Designing a minibinder against an archaeal lipoate–protein ligase

Our target is a lipoate–protein ligase from Archaea, with this sequence: MTTKVETNGGRNSAMTNGGRTLLSADYKAPGGKLLRVRLRETGGRIESAKISGDFFLIPEDSLAKLEMMLEDVPLKEEELKLLVDRFFRGTSAQGLGVTPDDFVKAILAAKPGESGF

We start from this 91-residue minibinder: SKTIAEYRKEALRSVFRPPGGEPDPGWFRANYYIRKYETRNLSKEERIEVRESFKERSERKLEAFKLSEENRRELEELYEEIEREIEELRQ

This is the structural model for those sequences.
Amino acid sequence: MTTKVETNGGRNSAMTNGGRTLLSADYKAPGGKLLRVRLRETGGRIESAKISGDFFLIPEDSLAKLEMMLEDVPLKEEELKLLVDRFFRGTSAQGLGVTPDDFVKAILAAKPGESGF
Amino acid sequence: SKTIAEYRKEALRSVFRPPGGEPDPGWFRANYYIRKYETRNLSKEERIEVRESFKERSERKLEAFKLSEENRRELEELYEEIEREIEELRQ
């Protein structure tokens, strides 16, 4: 079953198969950078995350580490803000042309509307 | 035993240990206990799978981040606890 939803500030899509939901969004950050998010979500939690776009993170392995730390996090604003904020504060990661909040908003843009948990 | 709110509060205290940016073992432990609670009413086989999947994903993070010996040991203790719980469920 495939569900496409629109959110403010981005485009997304959703596909559900056997309790696993594939979510994606393109999010244009206020600074002009594009963030593309692809999530596999199960039971309201991120199972895997892939983020790409025309932004840069330094050090080079920061994006992969962020993607790993997103695993098992509830797909909820408060949880994502906490994790993403602590990641950037805790690891010396710096975004060129993007902020931590841009990542939070990009991830939330992939979330379906009030479709459930 | 602790409530979900108590585990949630523990998770919010720290995701990463002080400057140096390594993952906090407490974050993983709190998330594990929250996940156990959320899945407590699933079948035995599903509860085993949740534990195995959580451990596998968490082990990849152990390899990706450089951890102090103390923090590595704490995470390894958690993983041993998970394995014991899986064995108990399999009886």
């Amino acid at each position: 079953m495939t569900t496409k939803v629109e959110t403010n500030g981005g485009r997304n899509s959703a596909m559900t198969n056997g309790g696993r939901t594939l979510l994606s969004a393109d999010y244009k950050a206020p600074g002009g950078k594009l963030l593309r998010v692809r999530l596999r979500e199960t039971g309201g939690r991120i199972e895997s995350a892939k983020i790409s776009g025309d932004f840069f993170l330094i050090p080079e392995d920061s994006l992969a580490k962020l993607e790993m730390m997103l695993e098992d996090v509830p797909l909820k604003e408060e949880e994502l803000k906490l994790l993403v904020d602590r990641f950037f504060r805790g690891t010396s990661a710096q975004g060129l042309g993007v902020t931590p909040d841009d990542f939070v908003k990009a991830i939330l843009a992939a979330k379906p509307g009030e479709s459930g948990f | 035993s602790k409530t979900i709110a108590e585990y949630r509060k523990e998770a919010l205290r720290s995701v990463f240990r002080p400057p140096g940016g390594e993952p906090d073992p407490g974050w993983f432990r709190a998330n594990y206990y929250i996940r156990k609670y959320e899945t407590r009413n699933l079948s035995k086989e599903e509860r085993i799978e949740v534990r195995e999947s959580f451990k596998e994903r968490s082990e990849r993070k152990l390899e990706a981040f450089k951890l102090s010996e103390e923090n590595r040991r704490e995470l390894e203790e958690l993983y041993e606890e998970i394995e014991r719980e899986i064995e108990e469920l399999r009886q």

Let's look at the site. The target offers a hydrophobic surface made of Met68, Met69, Leu82, Leu83 and Phe87, all on helices. A loop carries the acidic pair Glu71 and Asp72, and a strand carries Arg45. The starting binder meets this site with three helices and the loops beside them.

All the structures and binding outcomes here come from a model's predictions, and none has been measured in an experiment. Each mutant is made from the best design so far, which we call the baseline, and its mutations are kept only if it improves on that baseline.

We begin with Phe16→Gln, in the binder's first helix, which is predicted to be neutral. The phenylalanine lies against the target's Met69, Arg86, Phe87 and Thr91. With glutamine, the binder shifts and the new side chain rests on the target's Leu82. A residue can look central to an interface and still be replaceable, perhaps because the binder can settle another way.

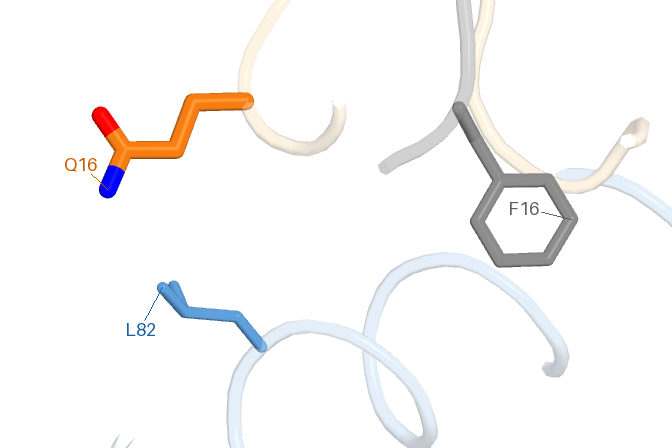
Phe16→Gln near the target's Leu82, with the old binder laid onto the new pose, the old side chain in gray, the new one in orange and the target in blue. Each close-up shows one of several predicted models, with close polar atoms joined by dashes; the discussion ignores those that don't recur across predictions.

Trp27→Tyr, in the second helix, leaves computed binding about where it was. The tryptophan leans on the target's Leu83, while the tyrosine leans on Met69. The binder's Pro23 and Phe54 lose their contacts with the target. Exchanging these aromatic rings seems to rearrange the packing for no net gain.

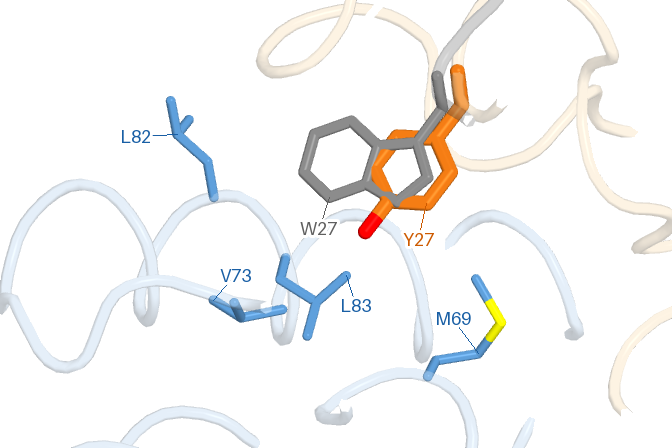
Trp27→Tyr among the target's Met69, Val73, Leu82 and Leu83.

Trp27→Arg is predicted to bind better, and it becomes the baseline. The arginine gives up the target's Leu83, lies along Val73 and hydrogen-bonds to the backbone of Glu71 and Asp72. The pose shifts, costing the binder's Leu12 and Phe16 some hydrophobic contact while bringing its Phe65 against the target's Met68. Arginine has a long reach and a tip rich in hydrogen-bond donors, which probably suits the backbone carbonyls of this acidic loop.

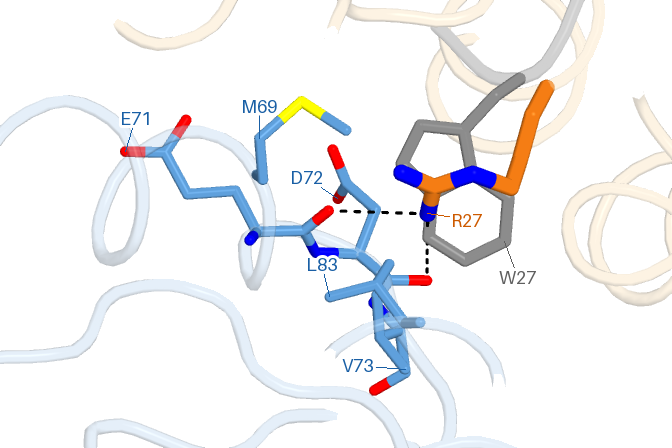
Trp27→Arg with the target's Met69, Glu71, Asp72, Val73 and Leu83, the old binder superimposed on the new pose.

Arg35→Asn, further along the second helix, is predicted to be harmful. The arginine sits close to the target's Arg20, so you might expect its removal to relieve repulsion. But it also rests against the target's Thr42, and asparagine finds no lasting partner. The binder moves, and its Arg27 and Asn31 lose hydrogen bonds to the target's Asp72 and Arg45, respectively. Those losses may outweigh any relief.

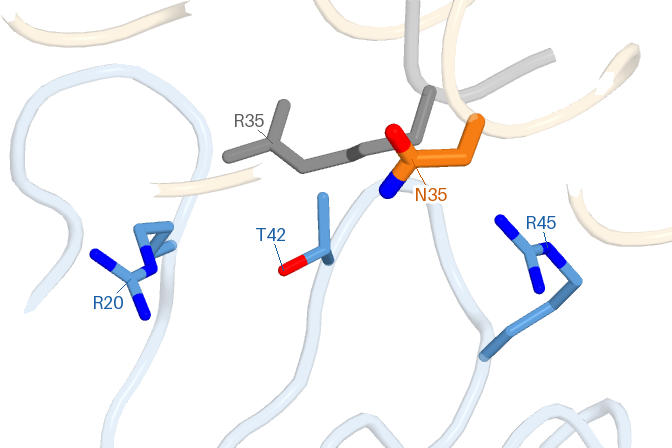
Arg35→Asn beside the target's Arg20, Thr42 and Arg45.

With Arg57→His, in the third helix, computed binding goes down. The arginine runs along the target's Glu71 and forms a salt bridge with Asp72. Histidine still meets Glu71, and it hydrogen-bonds to Asp72 and the backbone of the target's Glu47. It is mostly uncharged, though, and these bonds apparently fall short of the salt bridge. The binder's Arg27 also lets go of the Asp72 backbone.

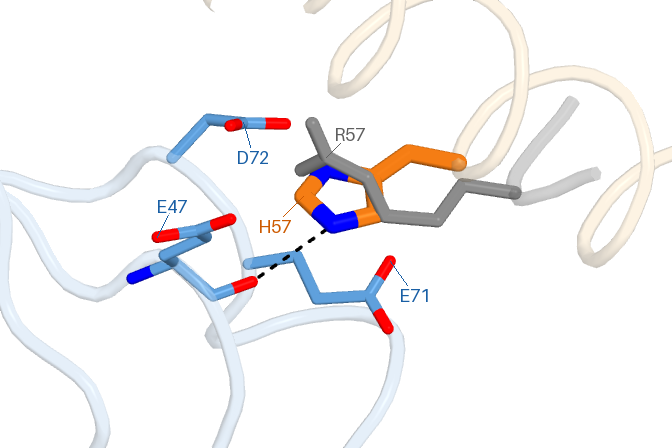
Arg57→His with the target's Glu47, Glu71 and Asp72.

Pro18→Val + Asn31→Asp gives a poorer predicted binder. In the loop after the first helix, the proline only grazes the target's Arg86, whereas the valine bonds to it through its backbone. In the second helix, Asn31 hydrogen-bonds to the target's Arg45. Aspartate loses that bond and puts a negative charge beside the target's Asp72. Repulsion is a plausible cause, but we cannot separate the two mutations.

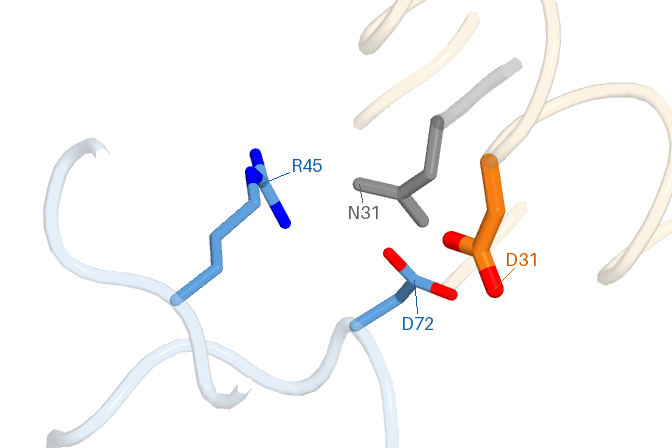
Asn31→Asp with the target's Arg45 and Asp72.

Phe65→Gln, in the loop after the third helix, is predicted to be deleterious. The ring nestles against the target's Lys65, Met68 and Met69, and flexible, nonpolar methionines are good partners for an aromatic group. Glutamine holds on to none of them, and the binder adopts a different pose, suggesting that the ring helps anchor it.

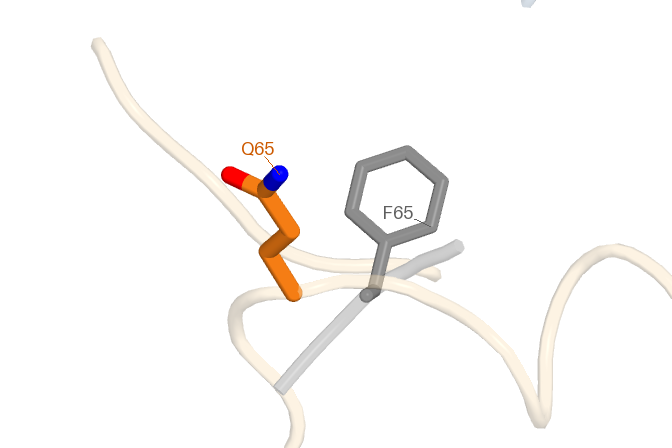
Phe65→Gln, with the old binder laid onto the new pose and no target residue near enough to draw.

Phe65→Tyr is predicted to bind far worse. Of the phenylalanine's partners on the target, tyrosine keeps only Met68. The pose shifts, and the binder's Pro23, Arg27 and Asn31 all lose interactions. This patch seems to tolerate polar groups poorly, whether amide or hydroxyl, although the contacts don't explain why the subtler change costs more.

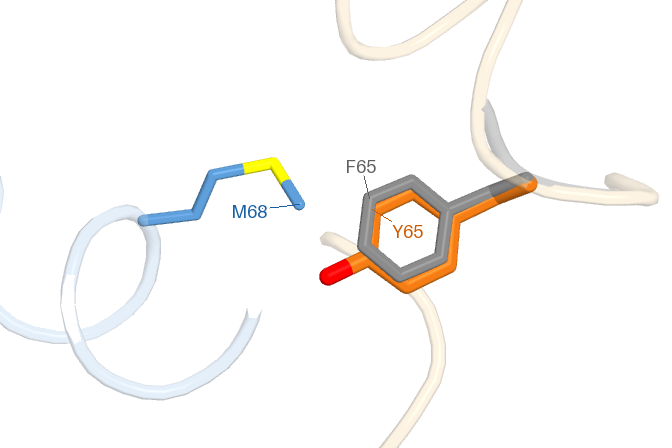
Phe65→Tyr beside the target's Met68, the old binder superimposed on the new pose.

Arg17→Lys, just after the first helix, is predicted to be harmless. The arginine's backbone hydrogen-bonds to the target's Arg86, while lysine makes no persistent contact. That bond appears to matter little here, and with nothing gained, the baseline keeps its arginine.

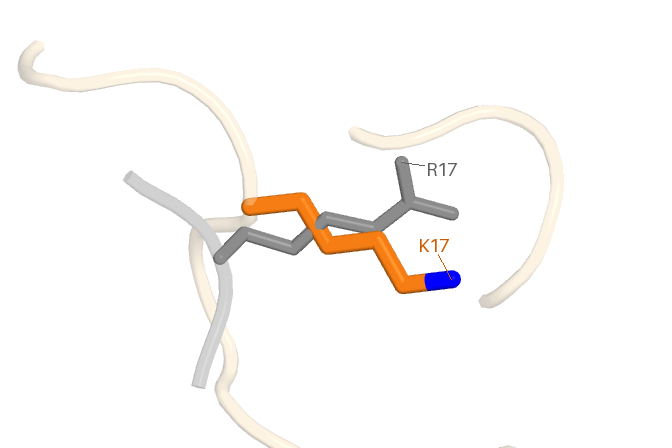
Arg17→Lys, with the old binder laid onto the new pose and no target residue within drawing range.

Leu12→Val, in the first helix, makes little difference to computed binding. In this baseline the leucine rests on the target's Pro74, and the shorter valine just brushes the target's Glu79. The leucine's packing seems dispensable.

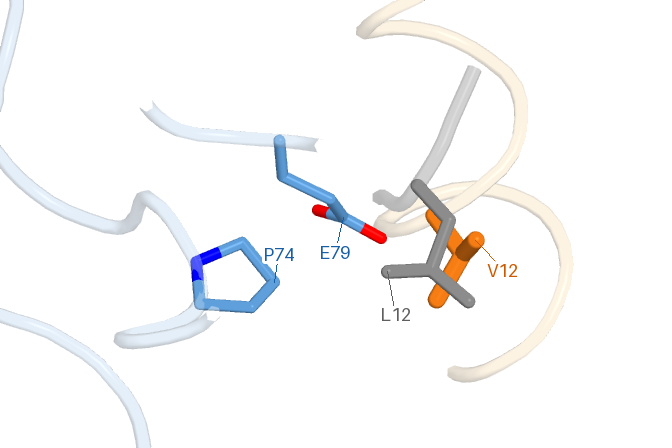
Leu12→Val near the target's Pro74 and Glu79.

With Arg57→Thr, computed binding goes down sharply. Threonine is short and uncharged, so it hardly reaches the target's Glu71, and the salt bridge to Asp72 is gone. Elsewhere, the binder's Arg27 loses its bond to the Asp72 backbone, and its Glu38 loses a salt bridge to the target's Arg45. Either length or charge could be what is missing.

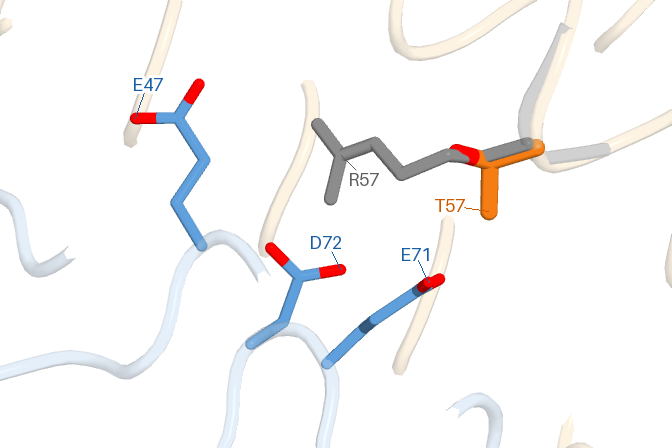
Arg57→Thr with the target's Glu47, Glu71 and Asp72.

Arg57→Met is a far poorer predicted binder. Methionine is long enough to lie against the target's Glu71, but it cannot form the salt bridge with Asp72, so length alone seems insufficient. Notice that histidine, which keeps a hydrogen bond to Asp72, suffers less than threonine or methionine. Together they suggest that this position needs a polar partner for Asp72, preferably a positive one.

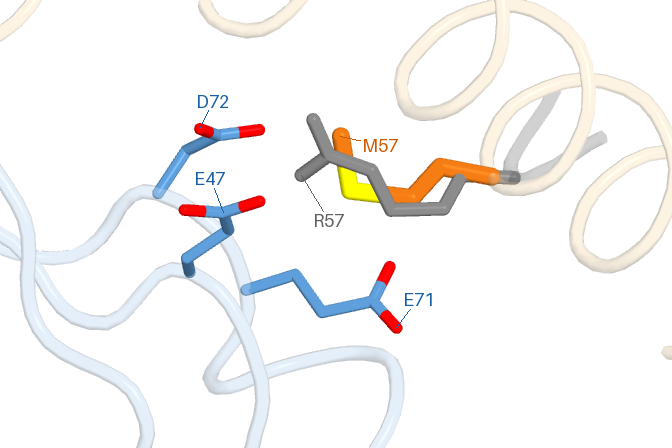
Arg57→Met beside the target's Glu47, Glu71 and Asp72.

Arg27→Met is predicted to bind worse. The methionine side chain cannot donate hydrogen bonds to the target's loop backbone, and it only skims Glu71 and Val73. Since tryptophan and tyrosine lack those backbone bonds too, arginine's advantage probably lies in its charged, hydrogen-bonding tip.

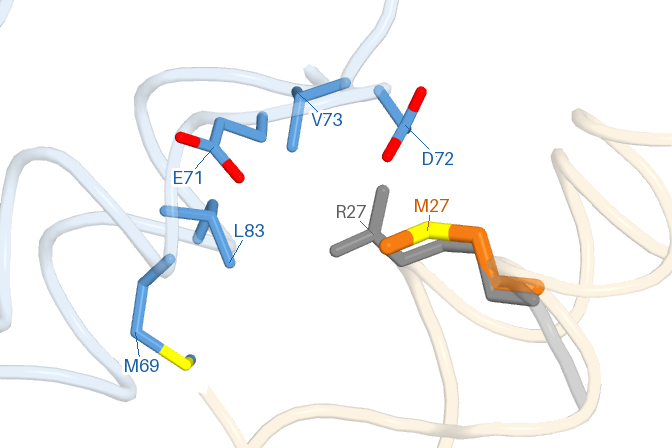
Arg27→Met among the target's Met69, Glu71, Asp72, Val73 and Leu83.

Pro23→Tyr, in the loop before the second helix, is predicted to be strongly deleterious. Proline sits against the target's Met69, while the much larger tyrosine finds no stable contact. The binder shifts, and its Arg27 loses the target's Asp72 backbone. A new hydrogen bond from the binder's Ser53 to the target's Glu47 does not compensate. Proline may supply both a compact fit and a stiff loop.

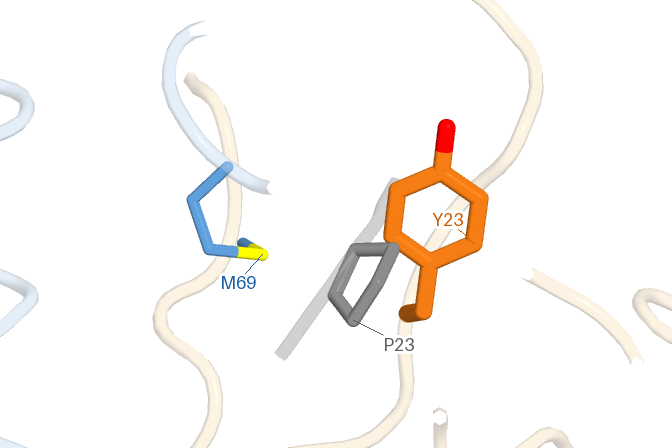
Pro23→Tyr near the target's Met69.

Pro18→Glu + Arg35→Asn is predicted to bind much worse. Neither new residue keeps hold of the target, so the light touch on its Arg86 and the packing against its Thr42 both go. The binder's Arg27 again loses the target's Asp72 backbone. Arg35→Asn alone costs less, which suggests that the glutamate adds harm in this pairing, perhaps by loosening the loop.

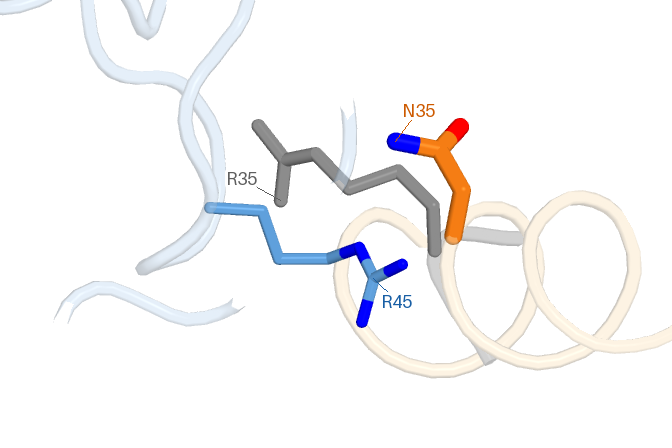
Arg35→Asn near the target's Arg45, the old binder superimposed on the new pose.

Glu38→Gln, in the second helix, is predicted to be harmful. Glutamine has nearly the same shape as glutamate but no charge. The salt bridge to the target's Arg45 disappears with nothing in its place, and the bond from the binder's Arg27 to the target's Asp72 goes as well. The negative charge is probably what counts.

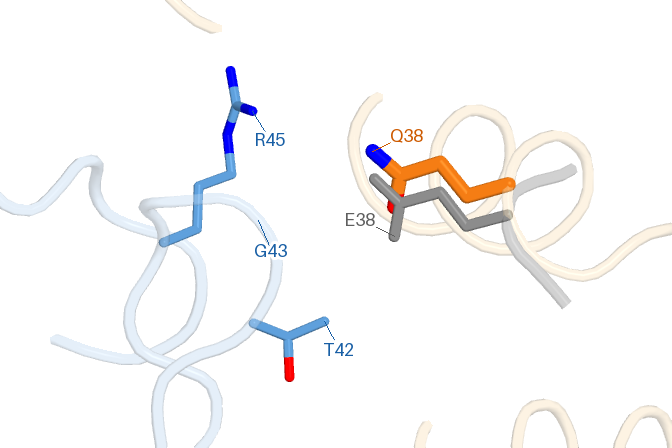
Glu38→Gln with the target's Thr42, Gly43 and Arg45.

With Pro19→Leu + Asn31→Gln, computed binding goes down. The leucine, in the loop, grazes the target's Arg86 as proline does, and also brushes Leu83. The glutamine keeps asparagine's hydrogen bond to the target's Arg45 and its contact with Asp72. These contacts don't account for the decline, and we can't assign it to either mutation.

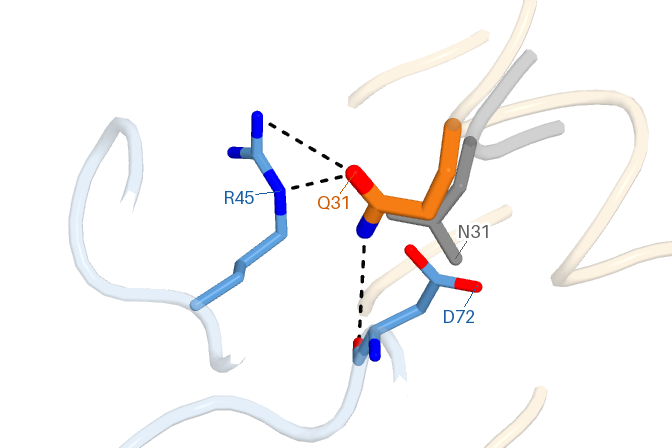
Asn31→Gln beside the target's Arg45 and Asp72.

Leu42→Met, in the loop after the second helix, is predicted to be beneficial, and it joins Arg27 in the baseline. Leucine has no regular contact with the target, and methionine only just reaches the target's Gly18. Meanwhile the binder's Asn31 loses its hydrogen bond to the target's Arg45, and the binder's Arg35 comes close to that same positive residue. Nothing here clearly explains the gain.

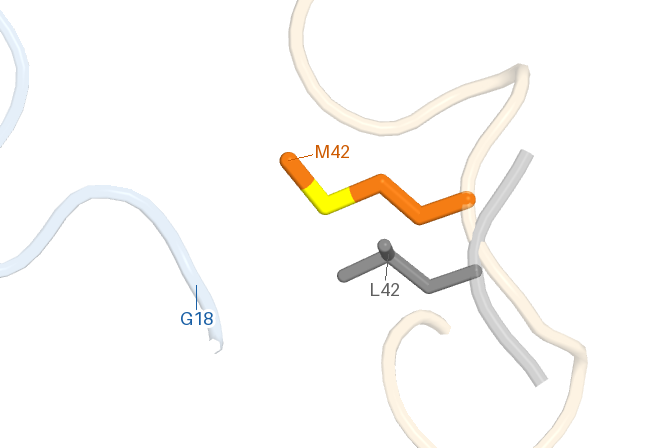
Leu42→Met near the target's Gly18.

Pro19→Asn + Ser58→Ala is a better predicted binder, and both mutations are kept. Asparagine touches the target's Arg86 as lightly as proline does, and position 58, in the third helix, has no lasting target contact either way. What is new is a hydrogen bond from the backbone of the binder's Phe16 to Arg86. A more flexible loop might allow that bond, and alanine might stabilize the helix, but neither mutation is tested alone.

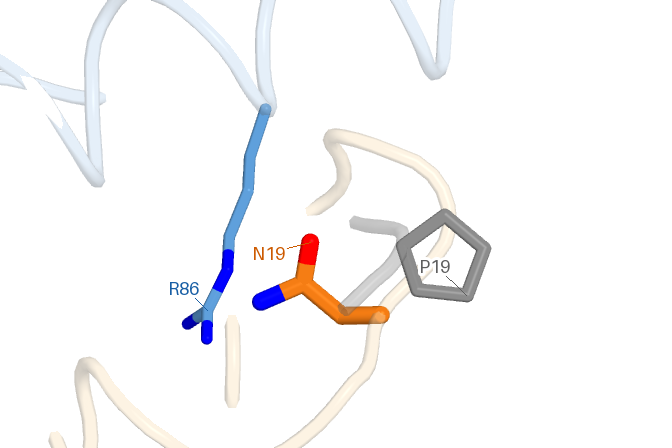
Pro19→Asn beside the target's Arg86.

That mutant is the best design overall, carrying Pro19→Asn + Trp27→Arg + Leu42→Met + Ser58→Ala. It is predicted to bind far better than the starting design, and its interface is modelled with confidence. Here is its sequence: SKTIAEYRKEALRSVFRPNGGEPDPGRFRANYYIRKYETRNMSKEERIEVRESFKERAERKLEAFKLSEENRRELEELYEEIEREIEELRQ

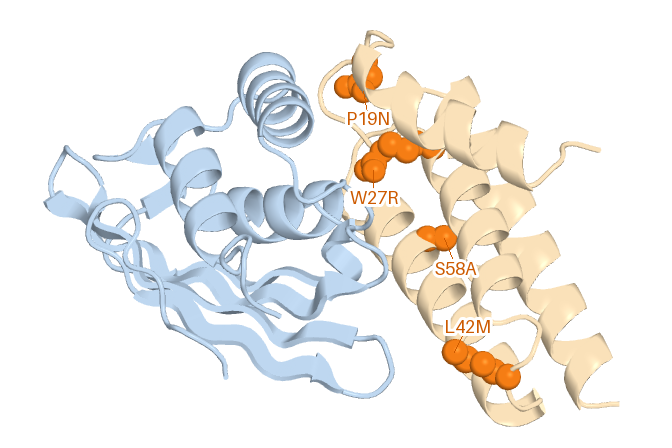
The whole final complex, with the target in pale blue, the binder in pale orange and the side chains that differ from the start as orange spheres.

So what does this target want from a binder? At its acidic loop, the predictions favor long, positive side chains. In the final model, the binder's Arg27 bonds to the backbone of the target's Glu71, and its Arg57 pairs with the target's Asp72. The binder's Arg60 and Lys61, both untested, form salt bridges with Glu71. Opposite the target's Arg45, the preference is for a negative charge at binder position 38. Against the target's methionines, it is for snug, nonpolar packing from Phe65 and Pro23.

The predictions also favor the binder's Met42, and Asn19 together with Ala58, for less evident reasons. Binder positions 12, 16 and 17 tolerate the substitutions tried. What they advise against is removing the binder's charge at 27, 38 or 57, adding a polar group at 65, putting a bulky ring at 23, or giving up Arg35 merely because it sits near another positive charge.